A tyrosine on one of the strands of Terminal repeat-encoded protein stood out at this binding site, with both CDR1 and CDR3 of the starting nanobody resting against it. Nothing here was measured: structures and binding effects alike were computed predictions.

Target sequence: MSQFFTYTVYHTETAKVVAKNLFDASLVHLINKMIEKDIVKDINLEYYMNTRGVVIDMSRLLDDIESQGVFLFKRKLHG

Starting nanobody: QVQLVESGGGLVQPGRSLRLSCAASGYTISDQPMAWYRQAPGKQRELVASILGDNLERYADSVKGRFTISRDNGKNTVYLQMNSLKPEDTAVYYCNVVEDDYWGQGTQVTVSS

Predicted structure:
């Protein structure tokens, strides 16, 4: 309870904040929207999820998206 | 309480170099995305360079190959090395903390023969 993580998403080329202080579920929702809009390519969220649709490998998901060179994710510890 | 203080500006001839500094106080920059912007009179402020993480630097096309952004976490300071300066680089240069939108007062760079 005393510690938690959030994520801030940056667009690398413009140095703009895309979204700030997202919890895990909000971040996954944003990523899904980006995939639906073809902004993030070649990512299938199912590969990172358990059978209940919960992302269980966030680190690998974010690394794979970052490798495309468009977005950067910074995790912050609070608490 | 957060202060960003730019320095190192001045009047220089074309082809010369300047190194700008942005010293932060009341805020630790070691892990923070930082950027330099510039604004010439009558023009919009434009992004010049950013450092979003270690080894993740980006530059405006007009300055690529001539300018280098860096930071020294021990001094809580961000730098902009400006080489091969051109009259078109004349502007007030501002340091910016990207996430929290803090800005310095700016330092004037004038490139003129």

Numbering runs sequentially along each chain and follows no antibody scheme. Every change was made in the nanobody, on the best design so far (the baseline), and was dropped unless I say it was kept.

S50F replaced a CDR2 serine that only grazed target T12 and A15. With it, predicted binding came out weaker than for the baseline. No reliable pose emerged, perhaps because a phenyl ring needed more room than the position offered.

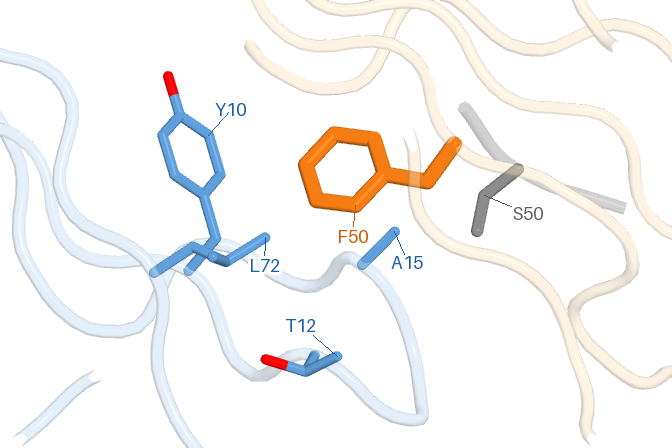
S50F near target Y10, T12, A15 and L72, with the old side chain gray, the new one orange and target residues blue. Here and below, any dashes link polar atoms that lie close in one sampled model; some don't hold up in repeat predictions, and the text doesn't count them.

P33M, R58S and E99Q came together. P33 had rested on target Y10 and R58 on target T12, while E99 hydrogen-bonded to target T8 and Y10 and formed a salt bridge with K76. The predicted binding outlook was negative. The variant could not be placed convincingly, and no single change could be blamed.

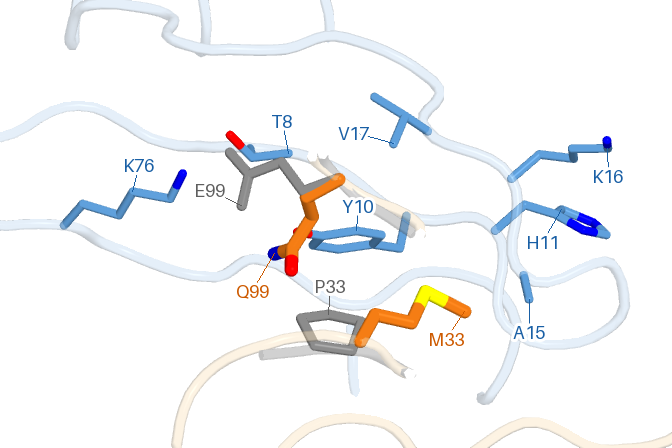
E99Q and P33M, laid onto the baseline pose, near target T8, Y10 and K76.

P33F, R58N and V98T changed two residues lying against target Y10, plus the arginine on target T12. Against the baseline, they were predicted to make a poorer binder. The pose was uncertain, so crowding around the tyrosine was only one possible cause.

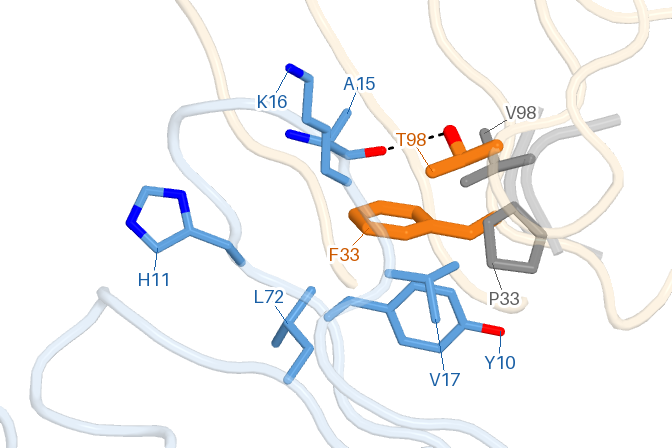
V98T and P33F near target Y10, A15 and V17.

R58N alone shortened the CDR2 side chain on target T12 and removed its charge. Modelled binding came out weaker, with no dependable pose. The position probably needed more reach, a positive charge or both.

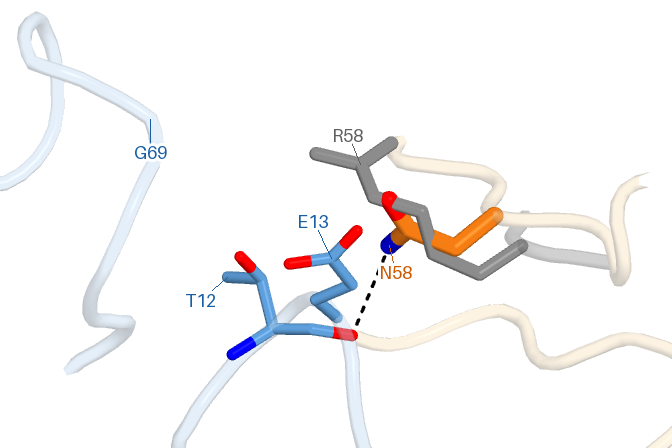
R58N near target T12, E13 and G69.

P33S, V98A and E99N each replaced a residue touching target Y10. The computed outlook for binding was unfavorable. No clear pose formed, plausibly because smaller or more polar side chains left the ring poorly covered and the salt bridge to target K76 unsupported.

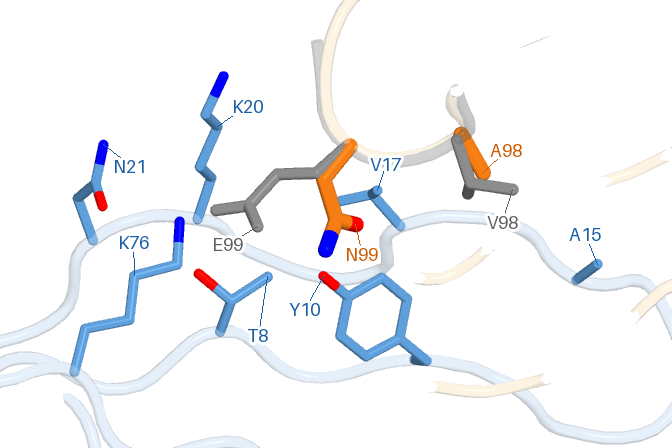
E99N and V98A, laid onto the baseline pose, near target Y10, K20 and K76.

S50R, E99D and D100T altered the serine near target T12 and the CDR3 acids paired with target K76 and K20. The variant was predicted to bind less well than the baseline. Its placement was unresolved, but a more positive binder may have suited those lysines poorly.

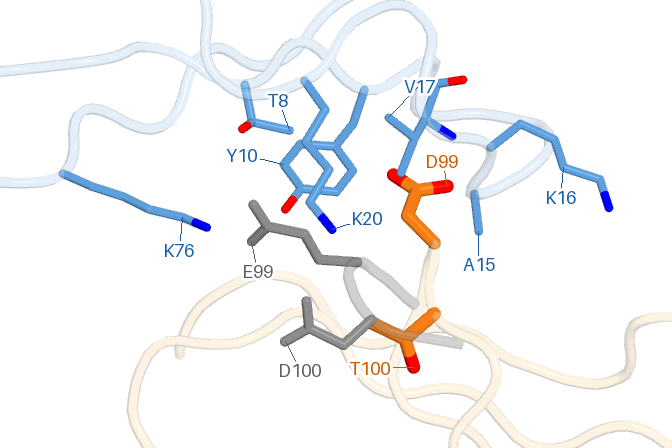
E99D and D100T, laid onto the baseline pose, near target Y10, K20 and K76.

E99I put a branched hydrocarbon where glutamate had engaged target T8, Y10 and K76. With this change, predicted binding came out weaker. There was no trustworthy pose, and the likely reason was that an isoleucine side chain can neither accept hydrogen bonds nor pair with lysine.

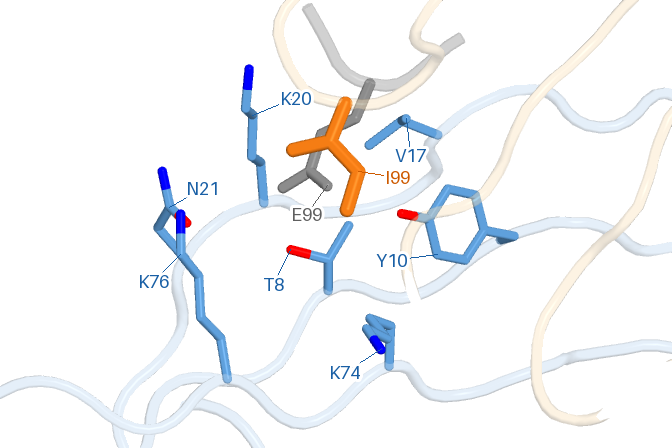
E99I near target T8, Y10, K20 and K76.

E99W offered those same target partners a large aromatic ring. The modelled binding outlook was negative. The complex stayed ill-defined, suggesting that extra surface could not substitute for the carboxylate.

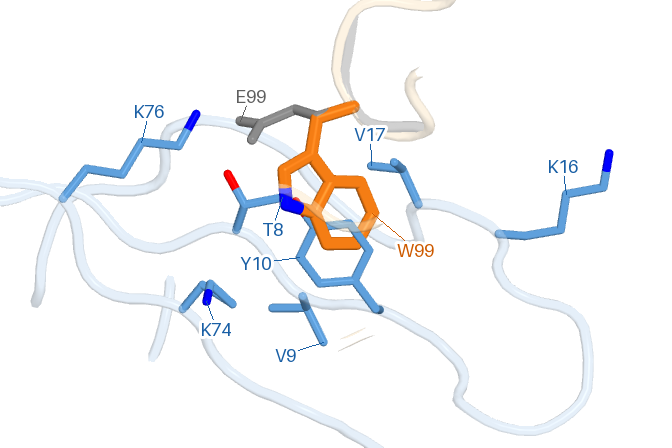
E99W, laid onto the baseline pose, near target T8, Y10 and K76.

L52Y replaced a CDR2 leucine that sat against target T12 and A15. It was predicted to make a better binder and was kept as the new baseline. Y52 packed against target Y10, T12 and L72 and hydrogen-bonded to the T12 backbone. Tyrosine probably suited this mixed surface because its ring could span nonpolar neighbors while its hydroxyl met a polar main-chain group.

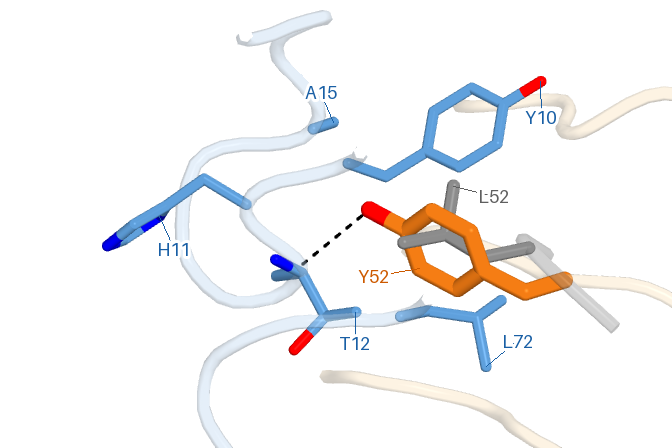
L52Y near target Y10, T12, A15 and L72.

E99K reversed the charge of a residue that, in the new baseline, hydrogen-bonded to target Y10, touched V17 and paired with K76. Predicted binding came out far weaker. No credible pose remained, and repulsion from target K76 was a reasonable suspect.

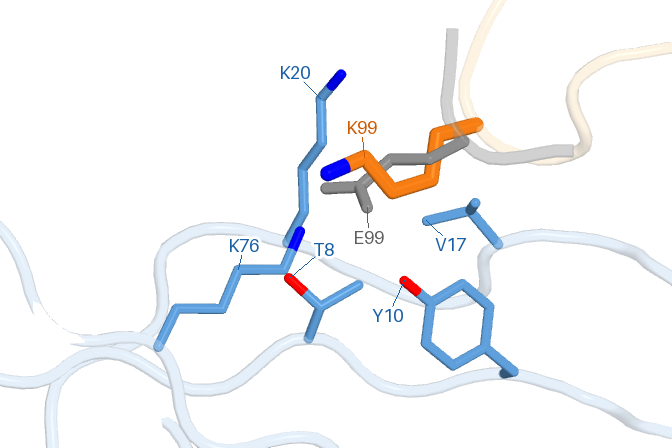
E99K, laid onto the baseline pose, near target Y10, V17 and K76.

P33V, L56V and R58K were combined. P33 had touched target Y10 and L56 target L72, while R58 now hydrogen-bonded to target T12 and the G69 backbone and paired with E13. The computed binding outlook was strongly negative. Without a settled pose, the contacts could not show which change was responsible.

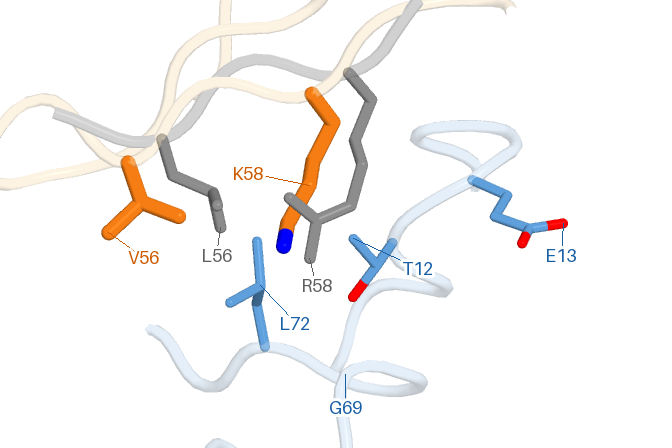
R58K and L56V near target T12, E13, G69 and L72.

P33E, S50L and E99L replaced the proline on target Y10, the serine beside target A15 and the acid facing target K76. They were predicted to leave a much poorer binder. The pose was unreliable, possibly because charge had been added at a packing position and removed from a polar one.

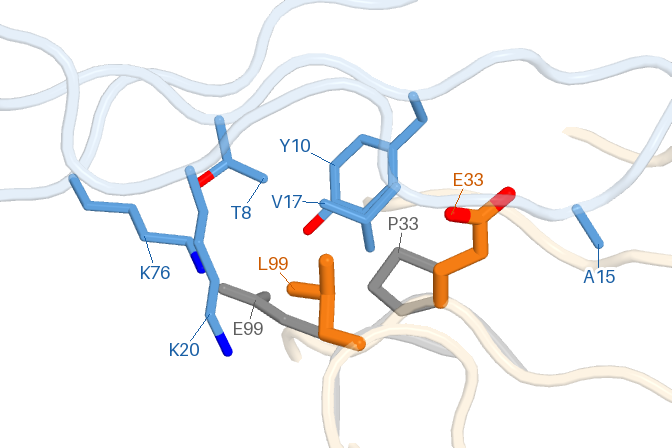
E99L and P33E, laid onto the baseline pose, near target Y10, V17 and K76.

V98Y enlarged a CDR3 valine nestled against target Y10, A15 and K16. With it, modelled binding came out much weaker. No firm placement was found, and the ring may simply have been too big.

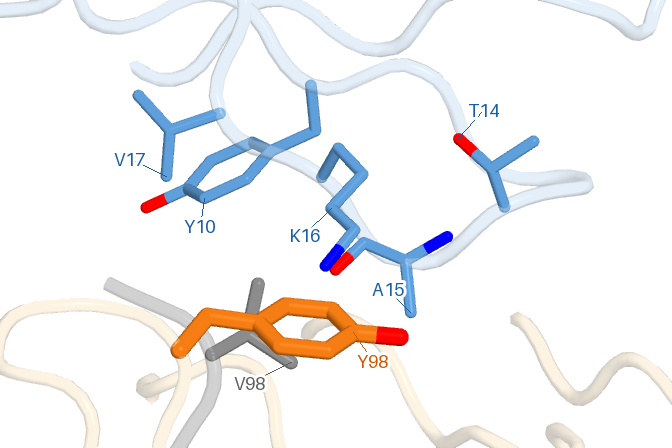
V98Y, laid onto the baseline pose, near target Y10, A15 and K16.

Q32L, P33T and L56D changed a glutamine that brushed target K74, along with the residues on target Y10 and L72. The predicted outlook for binding was very poor. The pose was doubtful; a charge beside nonpolar target L72 could have been costly, though that change was not isolated.

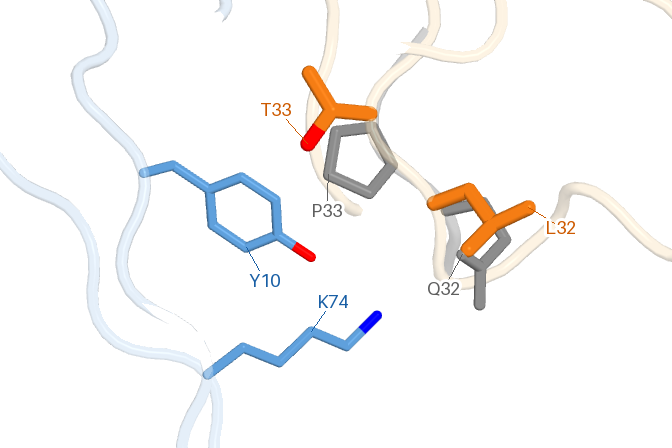
P33T and Q32L, laid onto the baseline pose, near target Y10 and K74.

E99Y put a phenol in place of the glutamate contacting target Y10, V17 and K76. Against the baseline, it was predicted to give a far poorer binder. It lacked a convincing pose, and a neutral hydroxyl presumably could not make up for the salt bridge.

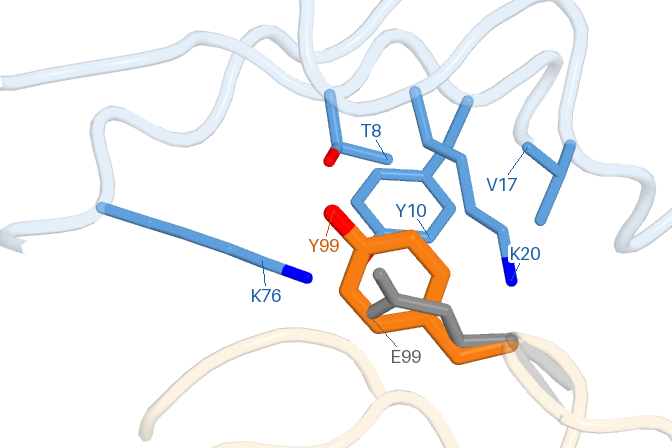
E99Y, laid onto the baseline pose, near target Y10, V17 and K76.

V98H brought a polar ring to where valine had met target Y10, A15 and K16. Computed binding came out far weaker. The pose was again undefined, which together with V98Y suggested a preference for compact side chains.

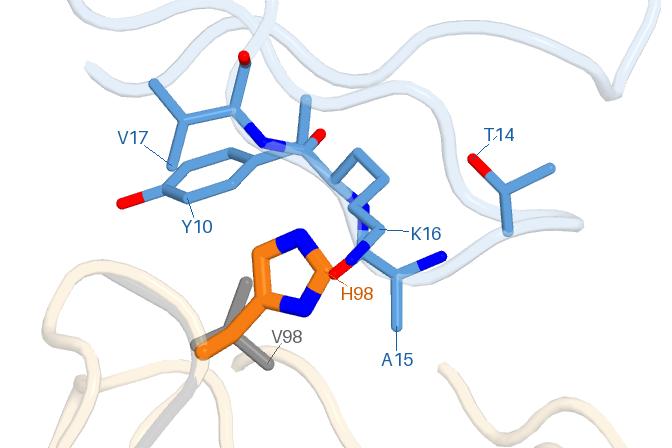
V98H, laid onto the baseline pose, near target Y10, A15 and K16.

R58K alone replaced the arginine contacting target T12, E13 and G69. The predicted binding outlook was positive, and the change joined L52Y in the baseline. K58 lost the hydrogen bond to target T12 but still packed there, retaining the E13 salt bridge and the bond to the G69 backbone. The retained charge and reach may explain why lysine fared better than asparagine, but the contacts did not explain its edge over arginine. The earlier loss with P33V and L56V therefore probably involved one or both of those changes.

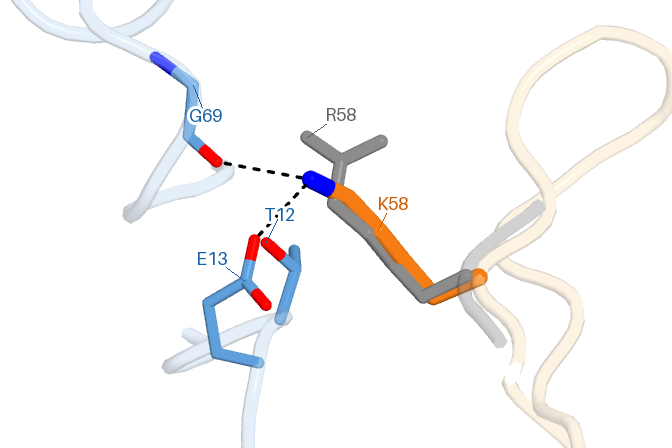
R58K near target T12, E13 and G69.

Q32E, V98P and E99K came together. Q32 had no consistent partner, V98 lay against target Y10 and A15, and E99 bonded to target T8, Y10, K20 and K76. The variant was predicted to be a much poorer binder. It had no reliable pose, and E99K was the likeliest cause given its effect alone.

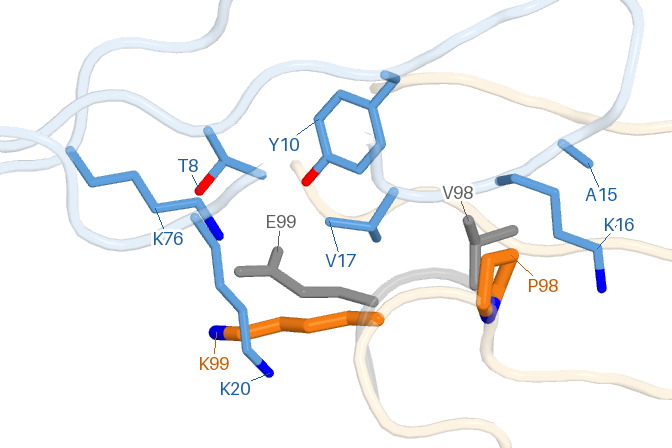
E99K and V98P, laid onto the baseline pose, near target Y10, A15 and K76.

P33A, G53D and V98P replaced the proline on target Y10, a CDR2 glycine with no lasting contact and the valine on target Y10 and A15. Predicted binding came out stronger, and all three were kept. A33 still touched target Y10, D53 skimmed target L72 and K74, and P98 retained only target A15. Elsewhere, Y52 gained a backbone hydrogen bond to target K74, and E99 lost its packing against target V17. The loops may have seated more comfortably, but no single change could be credited.

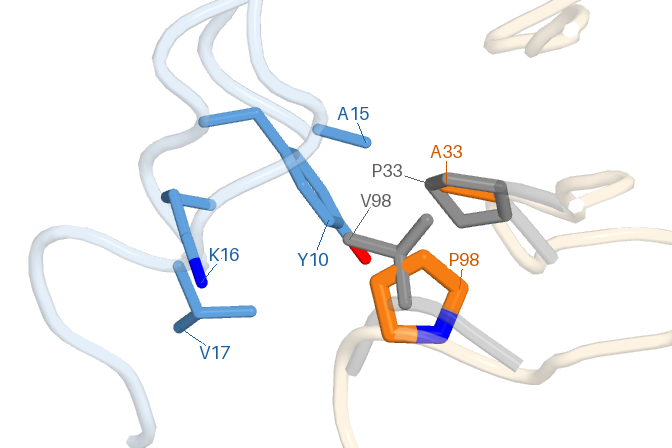
V98P and P33A near target Y10, A15, K16 and V17.

That variant was the best overall, carrying P33A, L52Y, G53D, R58K and V98P. It was predicted to bind far better than the start, with moderate confidence in the modelled interface.

Final nanobody: QVQLVESGGGLVQPGRSLRLSCAASGYTISDQAMAWYRQAPGKQRELVASIYDDNLEKYADSVKGRFTISRDNGKNTVYLQMNSLKPEDTAVYYCNVPEDDYWGQGTQVTVSS

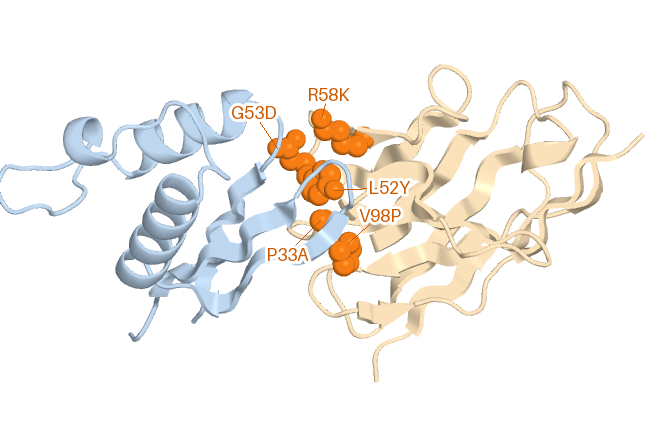
The whole final complex, with the target pale blue, the binder pale orange and side chains that differ from the start as orange spheres.

Against this target, the predictions favored a binder with glutamate at 99 to engage target T8, Y10 and K76, and tyrosine at 52 to span target Y10, T12 and L72 while bonding to the backbone. Position 58 did best with lysine, long and positive, facing target E13. The best design also retained D100 opposite target K20, with nonpolar L47 on target T14 and A15 and L56 on target L72, although none of those was changed alone. Compact residues suited binder positions 33 and 98, with alanine and proline supported only as a set with D53.

The predictions argued against replacing binder E99, placing aromatic rings at 50 or 98, or shortening 58 to a neutral asparagine. They favored added bulk at 52, with the surrounding charge pairs left intact.